Side-chain swaps in a nanobody against a DNA methyltransferase

The target is a DNA methyltransferase from a Chloroflexota bacterium: MVVRRRTRTGTAAASRGSAPEILGCIRTIPRGCVMSYGDIAACAGAASPRQVGSLLAGTDHAVPWHRVVHADGSLAAPDHERQRQMLMAEGVRFRGSRVDMASCRHRPSSDG

The starting nanobody, numbered sequentially along its chain, is: EVQLVESGGGLVQAGGSLRLSCVASGITVSTAPLAWYRQPPGNERDWVATIYRKSLFYADSVKGRFTVSRDNAKNTLYLQMNSLEPEDTATYYCWDVLRDIWGQGTLVTVSS

Predicted structure:
């Protein structure tokens, strides 16, 4: 029983690639910005963009999931039109059916 | 209990500099996803900057002028603000992203 507890070590919370780390990264995306699944994986230390997608599919949507798109700007949510409308309301620009990633991609600064 | 206390705000002339501090208790600043937001008078809170793991993110309006850093020994997050403009006038808040906890804010007024 104890082996299956998610809190099995009080010091293991927020480890790299964990659900809290991935969800935390998504919560940081500001209004009007997007990140790709790969961007989030890199930020949170997830094993792959697929891990991010799987987590979002299972979440209660307490995070701004609509701000997560594919790297080419295509929409990922099952209801693409709803996701598109939410993004447009935040000022995100589109080129056809794809997000204009160059104008709104949330990226870390290269300044040191 | 998590608490965030901002300080360092004040009145400064355009072109001047200020450094804001956010002293944290109940969390470890070195590992927590933290952000700076600001609320101009009569307006909504706007994102300014985020520190998450090894990554630093800045709003376009502050890139090159503002720098986020932290002092792990003092458990403090900093916002160094240079080349201040009247449009930077706002109450500045630090935000614990995961716990959705805000500080009480510190007022920065930039006179022209």
């Amino acid at each position: 029983m104890v082996v299956r507890r998610r809190t099995r070590t009080g010091t293991a919370a927020a480890s790299r690639g964990s659900a809290p780390e991935i969800l935390g990264c998504i919560r940081t995306i500001p209004r009007g910005c997007v990140m790709s699944y790969g961007d989030i994986a890199a930020c949170a230390g997830a094993a792959s963009p697929r891990q991010v997608g799987s987590l979002l599919a299972g979440t209660d949507h307490a995070v701004p999931w609509h701000r997560v798109v594919h790297a080419d700007g295509s929409l990922a949510a099952p209801d693409h039109e709803r996701q598109r409308q939410m993004l447009m309301a935040e000022g995100v620009r589109f080129r056809g059916s794809r997000v204009d990633m160059a104008s709104c991609r949330h990226r870390p600064s290269s300044d040191g | 209990e998590v608490q965030l206390v901002e300080s360092g705000g004040g009145l400064v002339q355009a072109g001047g500099s200020l450094r804001l501090s956010c002293v944290a208790s109940g969390i470890t600043v070195s590992t927590a996803p933290l952000a700076w937001y600001r609320q101009p008078p009569g307006n909504e809170r706007d994102w300014v900057a985020t520190i998450y793991r090894k990554s630093l993110f800045y709003a376009d309006s502050v890139k090159g002028r503002f720098t986020v850093s932290r002092d792990n020994a003092k458990n403090t997050l900093y916002l160094q603000m240079n080349s201040l403009e009247p449009e930077d006038t706002a109450t500045y808040y630090c935000w614990d992203v995961l716990r959705d906890i805000w500080g009480q804010g510190t007022l920065v007024t930039v006179s022209s």

All structures and changes in binding here come from computation, not from measurement.

Q: In the starting design, binder Arg53 in CDR2 forms a salt bridge with target Glu21, hydrogen-bonds to the Cys43 backbone and lies against Arg16 and Ala44. What does R53G do?

A: Computed binding goes down sharply, and the starting design remains the running best. No reliable pose emerges. Glycine has no side chain to make those contacts, and it may also loosen the loop.

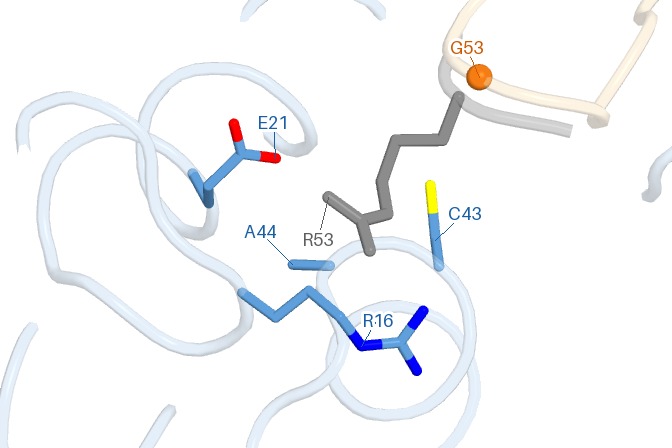
R53G is overlaid on the earlier pose near target Arg16, Glu21, Cys43 and Ala44, with the old side chain gray, the new residue orange and the target blue. Throughout, dashed lines are the polar contacts of just the one model drawn; only those that persist from model to model count as bonds in the text.

Q: Binder Phe57 rests against target Cys43, His106, Arg107 and Pro108. How does F57H fare?

A: This candidate is far inferior by the score and is dropped. It cannot be placed on the target with confidence. A smaller, more polar ring probably covers this patch less well.

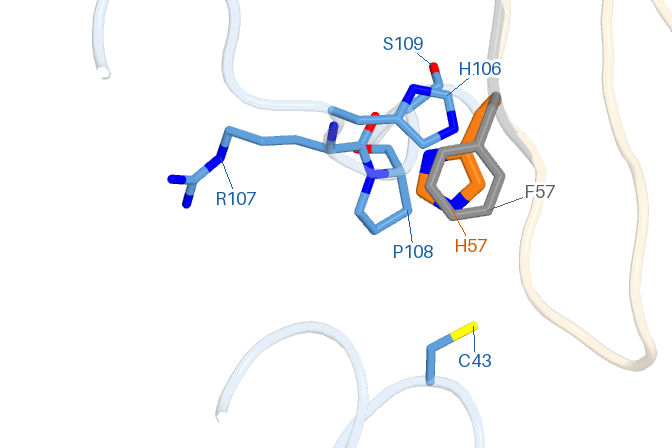
F57H is overlaid on the earlier pose beside target Cys43, His106, Arg107 and Pro108.

Q: Binder Ser55 only grazes target Pro108. What follows from S55H?

A: Computed binding goes up, and the candidate becomes the running best. His55 sits against target Cys43 and Pro108 and hydrogen-bonds to Asp111. The ring seems to fill space that serine leaves empty.

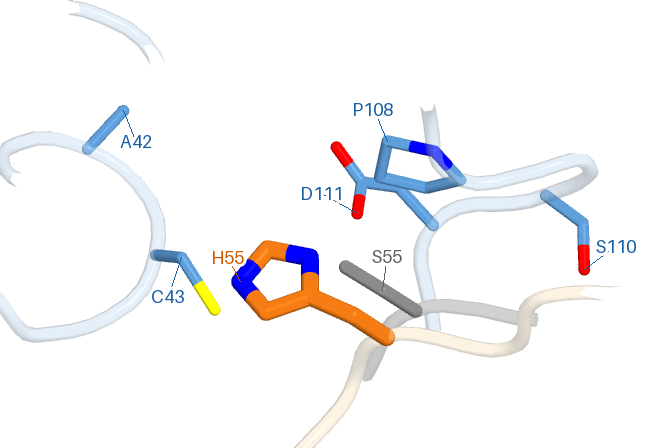
S55H is shown with target Cys43, Pro108 and Asp111.

Q: With His55 in place, binder Phe57 touches target His106, Arg107 and Pro108. What is the effect of F57W?

A: The swap is predicted to destabilize the complex greatly, so Phe57 stays. Tryptophan keeps those neighbors and adds target Cys43, so the contacts alone do not explain the loss. Perhaps the larger ring fits only with strain.

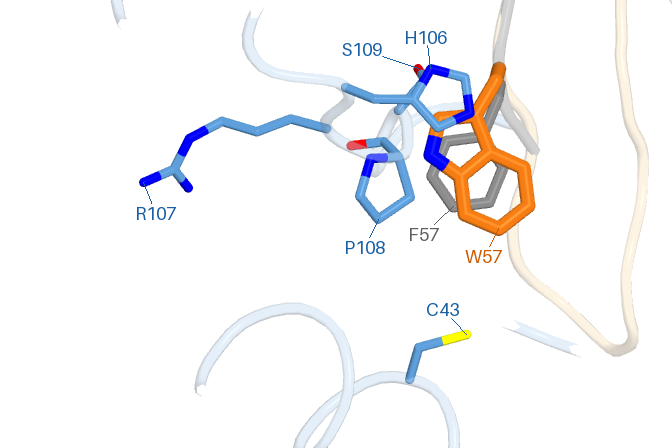
F57W is shown with target Cys43, His106, Arg107 and Pro108.

Q: Binder Tyr52 hydrogen-bonds to the side chain and backbone of target Glu21 and leans on Cys25 and Cys43, while binder Lys54 shares a backbone hydrogen bond with target Gly112. What happens with Y52I and K54L together?

A: Computed binding falls steeply, and neither swap is kept. Ile52 touches target Cys25, Thr28 and Cys43 but makes no bonds to Glu21, and Leu54 finds no lasting partner. Contacts appear elsewhere, including a hydrogen bond from binder His55 to the target Ala42 backbone. The lost bonds may outweigh these gains, though this candidate cannot separate the swaps.

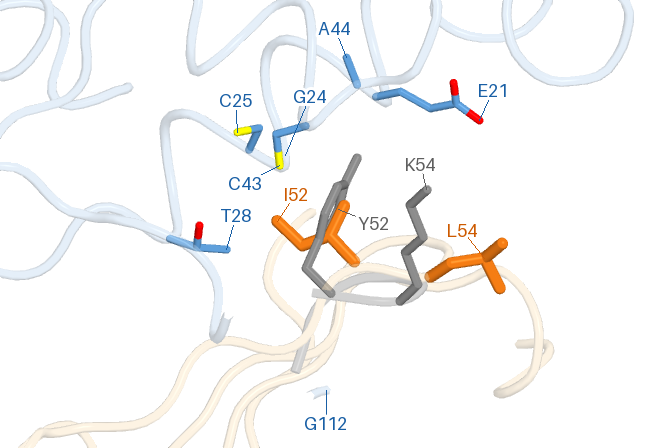
Y52I and K54L are shown with target Glu21, Cys25, Thr28, Cys43 and Gly112.

Q: Binder Pro33 in CDR1 just brushes target Thr28, and binder Phe57 lies along target His106, Arg107 and Pro108. How does P33F combined with F57W compare with the running best?

A: The pair is far inferior by the score and is set aside. There is no trustworthy pose to inspect. Since F57W is already costly alone, the result says little about P33F.

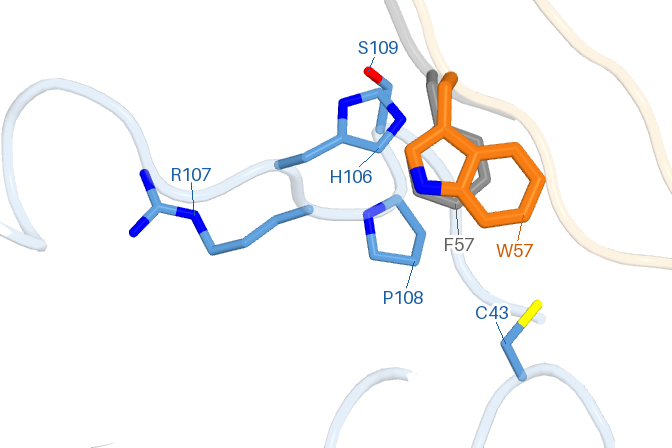
The F57W swap of this pair appears with target Cys43, His106, Arg107 and Pro108.

Q: What does P33F do alone, replacing the binder proline that skims target Thr28?

A: It is predicted to destabilize the complex severely, and Pro33 stays. The pose is again uncertain. A bulky ring may crowd the target, or CDR1 may need proline to hold its shape.

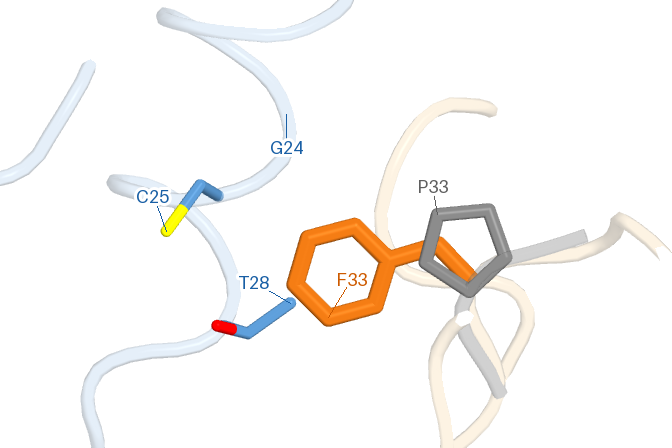
P33F is overlaid on the earlier pose near target Gly24, Cys25 and Thr28.

Q: Binder Tyr52 bonds to target Glu21 and touches Cys25 and Cys43, whereas binder Arg99 in CDR3 has no consistent target contact. What comes of Y52L with R99W?

A: Computed binding goes far down, leaving the running best unchanged. Leu52 still meets both cysteines but loses the Glu21 bonds. Binder Trp99 reaches target Arg8, and binder Phe57 picks up target Cys43. The missing tyrosine hydroxyl is a plausible cause, although R99W could contribute.

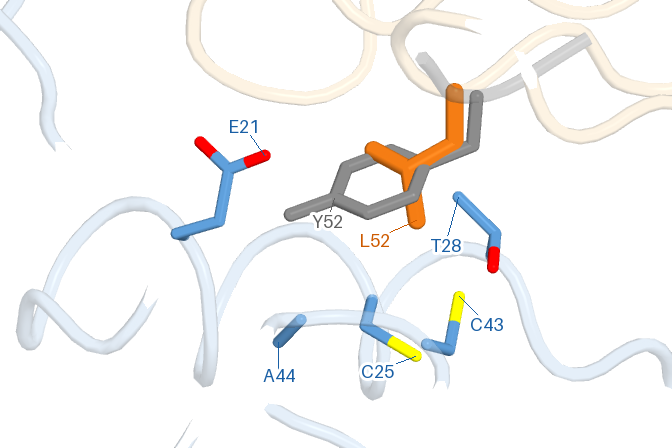
Y52L is shown with target Glu21, Cys25 and Cys43.

Q: How does Y52I fare by itself, replacing the binder tyrosine that contacts target Glu21, Cys25 and Cys43?

A: By the score it is far inferior, so Tyr52 is retained. Ile52 lies against target Cys25, Thr28 and Cys43, and other binder residues gain some packing. However, target Glu21 loses both its hydrogen bonds to position 52 and its salt bridge with binder Arg53. Added nonpolar contact apparently cannot replace this polar network.

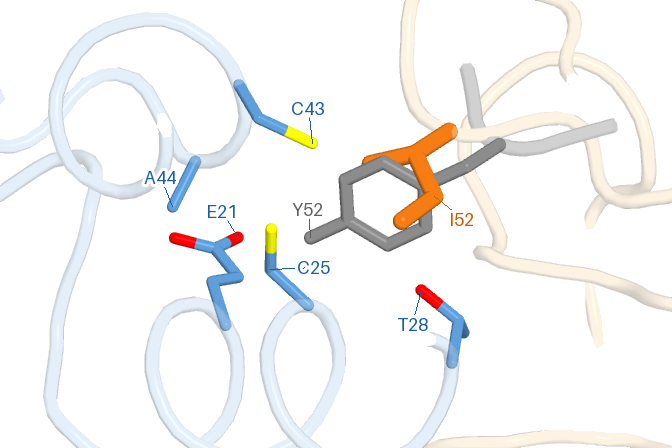
Y52I is shown with target Glu21, Cys25, Thr28 and Cys43.

Q: The backbone of binder Lys54 bonds to that of target Gly112, and binder Tyr58 rests on target Ser109. What do K54R and Y58F do together?

A: They are predicted to stabilize the complex, and both join His55 in the running best. Phe58 still rests on Ser109, while Arg54 has no persistent contact in this model. The contacts do not account for the gain, and neither swap can be credited alone.

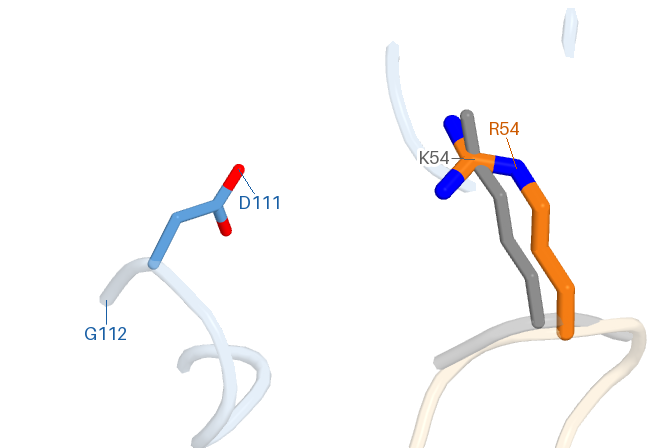
K54R is shown with target Asp111 and Gly112.

Q: Binder Leu56 makes a backbone-to-backbone hydrogen bond with target Ser109. What is the result of L56K?

A: Computed binding is about level, and the running best keeps Leu56. Lys56 preserves the Ser109 bond, and it also touches target Gly112 and bonds to its backbone. The main chain probably matters most here, and contact with a likely mobile chain end may be worth little.

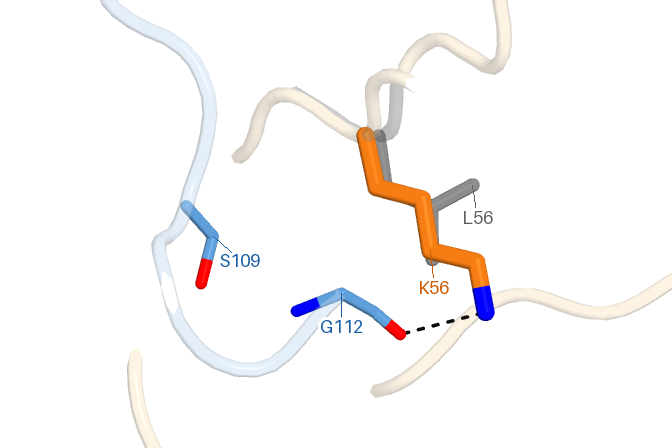
L56K is shown with target Ser109 and Gly112.

Q: Binder Leu56 pairs with the backbone of target Ser109, and binder Val97 in CDR3 nestles against Arg27 and Thr28 on a target helix. How does a candidate with L56I and V97T do?

A: It is far inferior by the score and is not carried forward. No dependable pose is found. Threonine puts a hydroxyl where valine offers a methyl group, and isoleucine branches close to the bonded backbone, so either swap could be responsible.

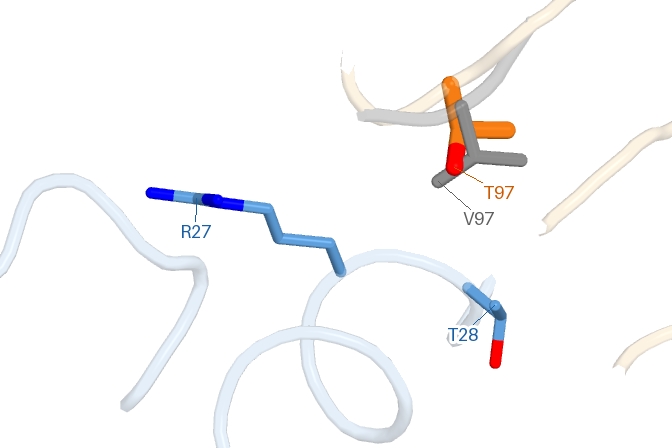
V97T is overlaid on the earlier pose beside target Arg27 and Thr28.

Q: Binder Pro33 still makes only glancing contact with target Thr28. What does P33F do now that Arg54 and Phe58 are present?

A: Computed binding again drops heavily, and the swap is discarded. The binder's placement is uncertain, as before. The CDR2 changes seem to do nothing to accommodate phenylalanine in CDR1.

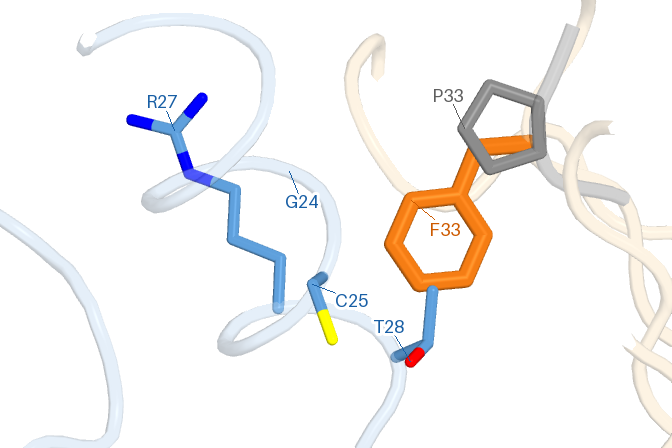
P33F is overlaid on the earlier pose near target Gly24, Cys25, Arg27 and Thr28.

Q: Binder Val97 sits against target Arg27 and Thr28. What happens with V97Q?

A: A large destabilization of the complex is predicted, so Val97 stays. The candidate has no convincing pose. Glutamine is longer and more polar, and this spot on the helix probably suits a compact nonpolar group.

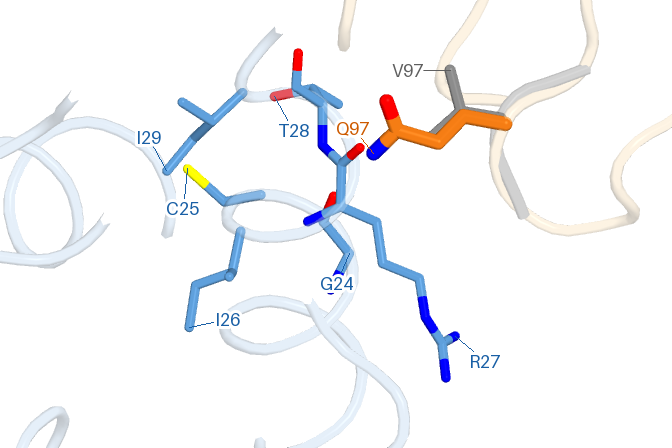
V97Q is overlaid on the earlier pose along target Gly24 through Ile29.

Q: In the running best, binder His55 lies against target Cys43 and Pro108. How does H55F compare?

A: It is superior by the score and becomes the running best. Phe55 touches the same residues, and its nonpolar ring is likely a better match for cysteine and proline. The hydrogen bond that histidine earlier made to target Asp111 appears dispensable.

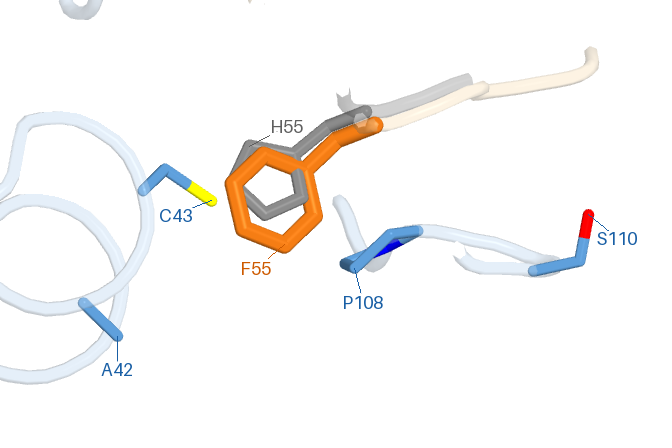
H55F is shown with target Ala42, Cys43, Pro108 and Ser110.

Q: Binder Pro33 lightly touches target Thr28, and binder Phe55 covers target Cys43 and Pro108. What do P33A and F55S do together?

A: Computed binding goes down a long way, and neither swap is adopted. Ala33 grazes Thr28 much as proline does, while Ser55 loses Cys43 and scarcely reaches Pro108. Packing around binder Tyr52 and Arg53 also shifts. Losing the ring is the likelier cause, given the other results at position 55, but P33A may share the blame.

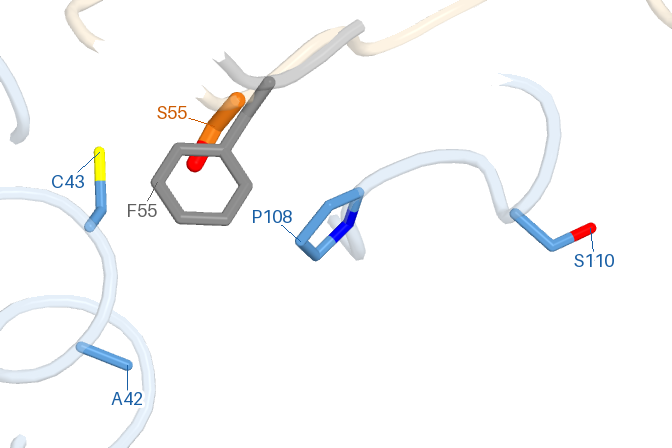
F55S is shown with target Ala42, Cys43, Pro108 and Ser110.

The best design overall carries K54R, S55F and Y58F, has a confidently modelled interface and is far superior to the start by the score: EVQLVESGGGLVQAGGSLRLSCVASGITVSTAPLAWYRQPPGNERDWVATIYRRFLFFADSVKGRFTVSRDNAKNTLYLQMNSLEPEDTATYYCWDVLRDIWGQGTLVTVSS

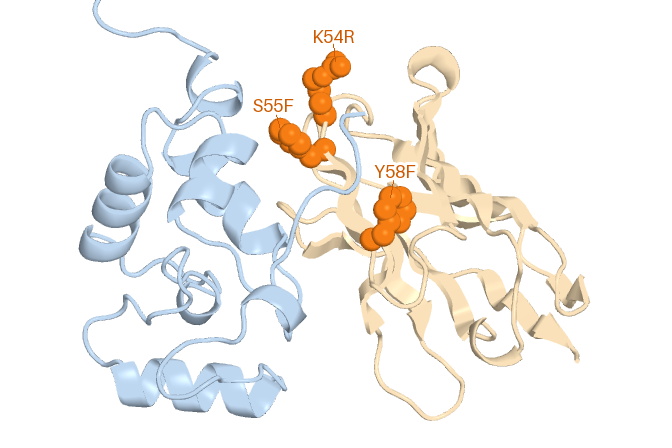
The final complex shows the target in pale blue and the binder in pale orange, with side chains that differ from the start as orange spheres.

Against this target, the predictions favor an interface carried mainly by the binder's CDR2. They favor tyrosine at 52, bonding to target Glu21 while covering Cys25 and Cys43, and arginine at 53, bonding to the Cys43 backbone. Phenylalanine is the best residue tried at 55, against target Cys43 and Pro108, and at 57, along target His106 to Pro108. Position 56 contributes a backbone bond to target Ser109 and accepts leucine or lysine. Binder Arg54 and Phe58 are supported only as a pair, with Arg54 forming a salt bridge to target Asp111 in the final model.

Compact, nonpolar Val97 is the binder's favored partner for target Arg27 and Thr28. Binder Trp47 rests on target Pro30 and His106, and binder Thr50 on target Thr28, though neither is varied. The predictions argue against aliphatic replacements at 52, glycine at 53, serine at 55, histidine or tryptophan at 57, phenylalanine at 33 and probably polar residues at 97. They do not reward extra contacts that come at the expense of the hydrogen bonds to target Glu21.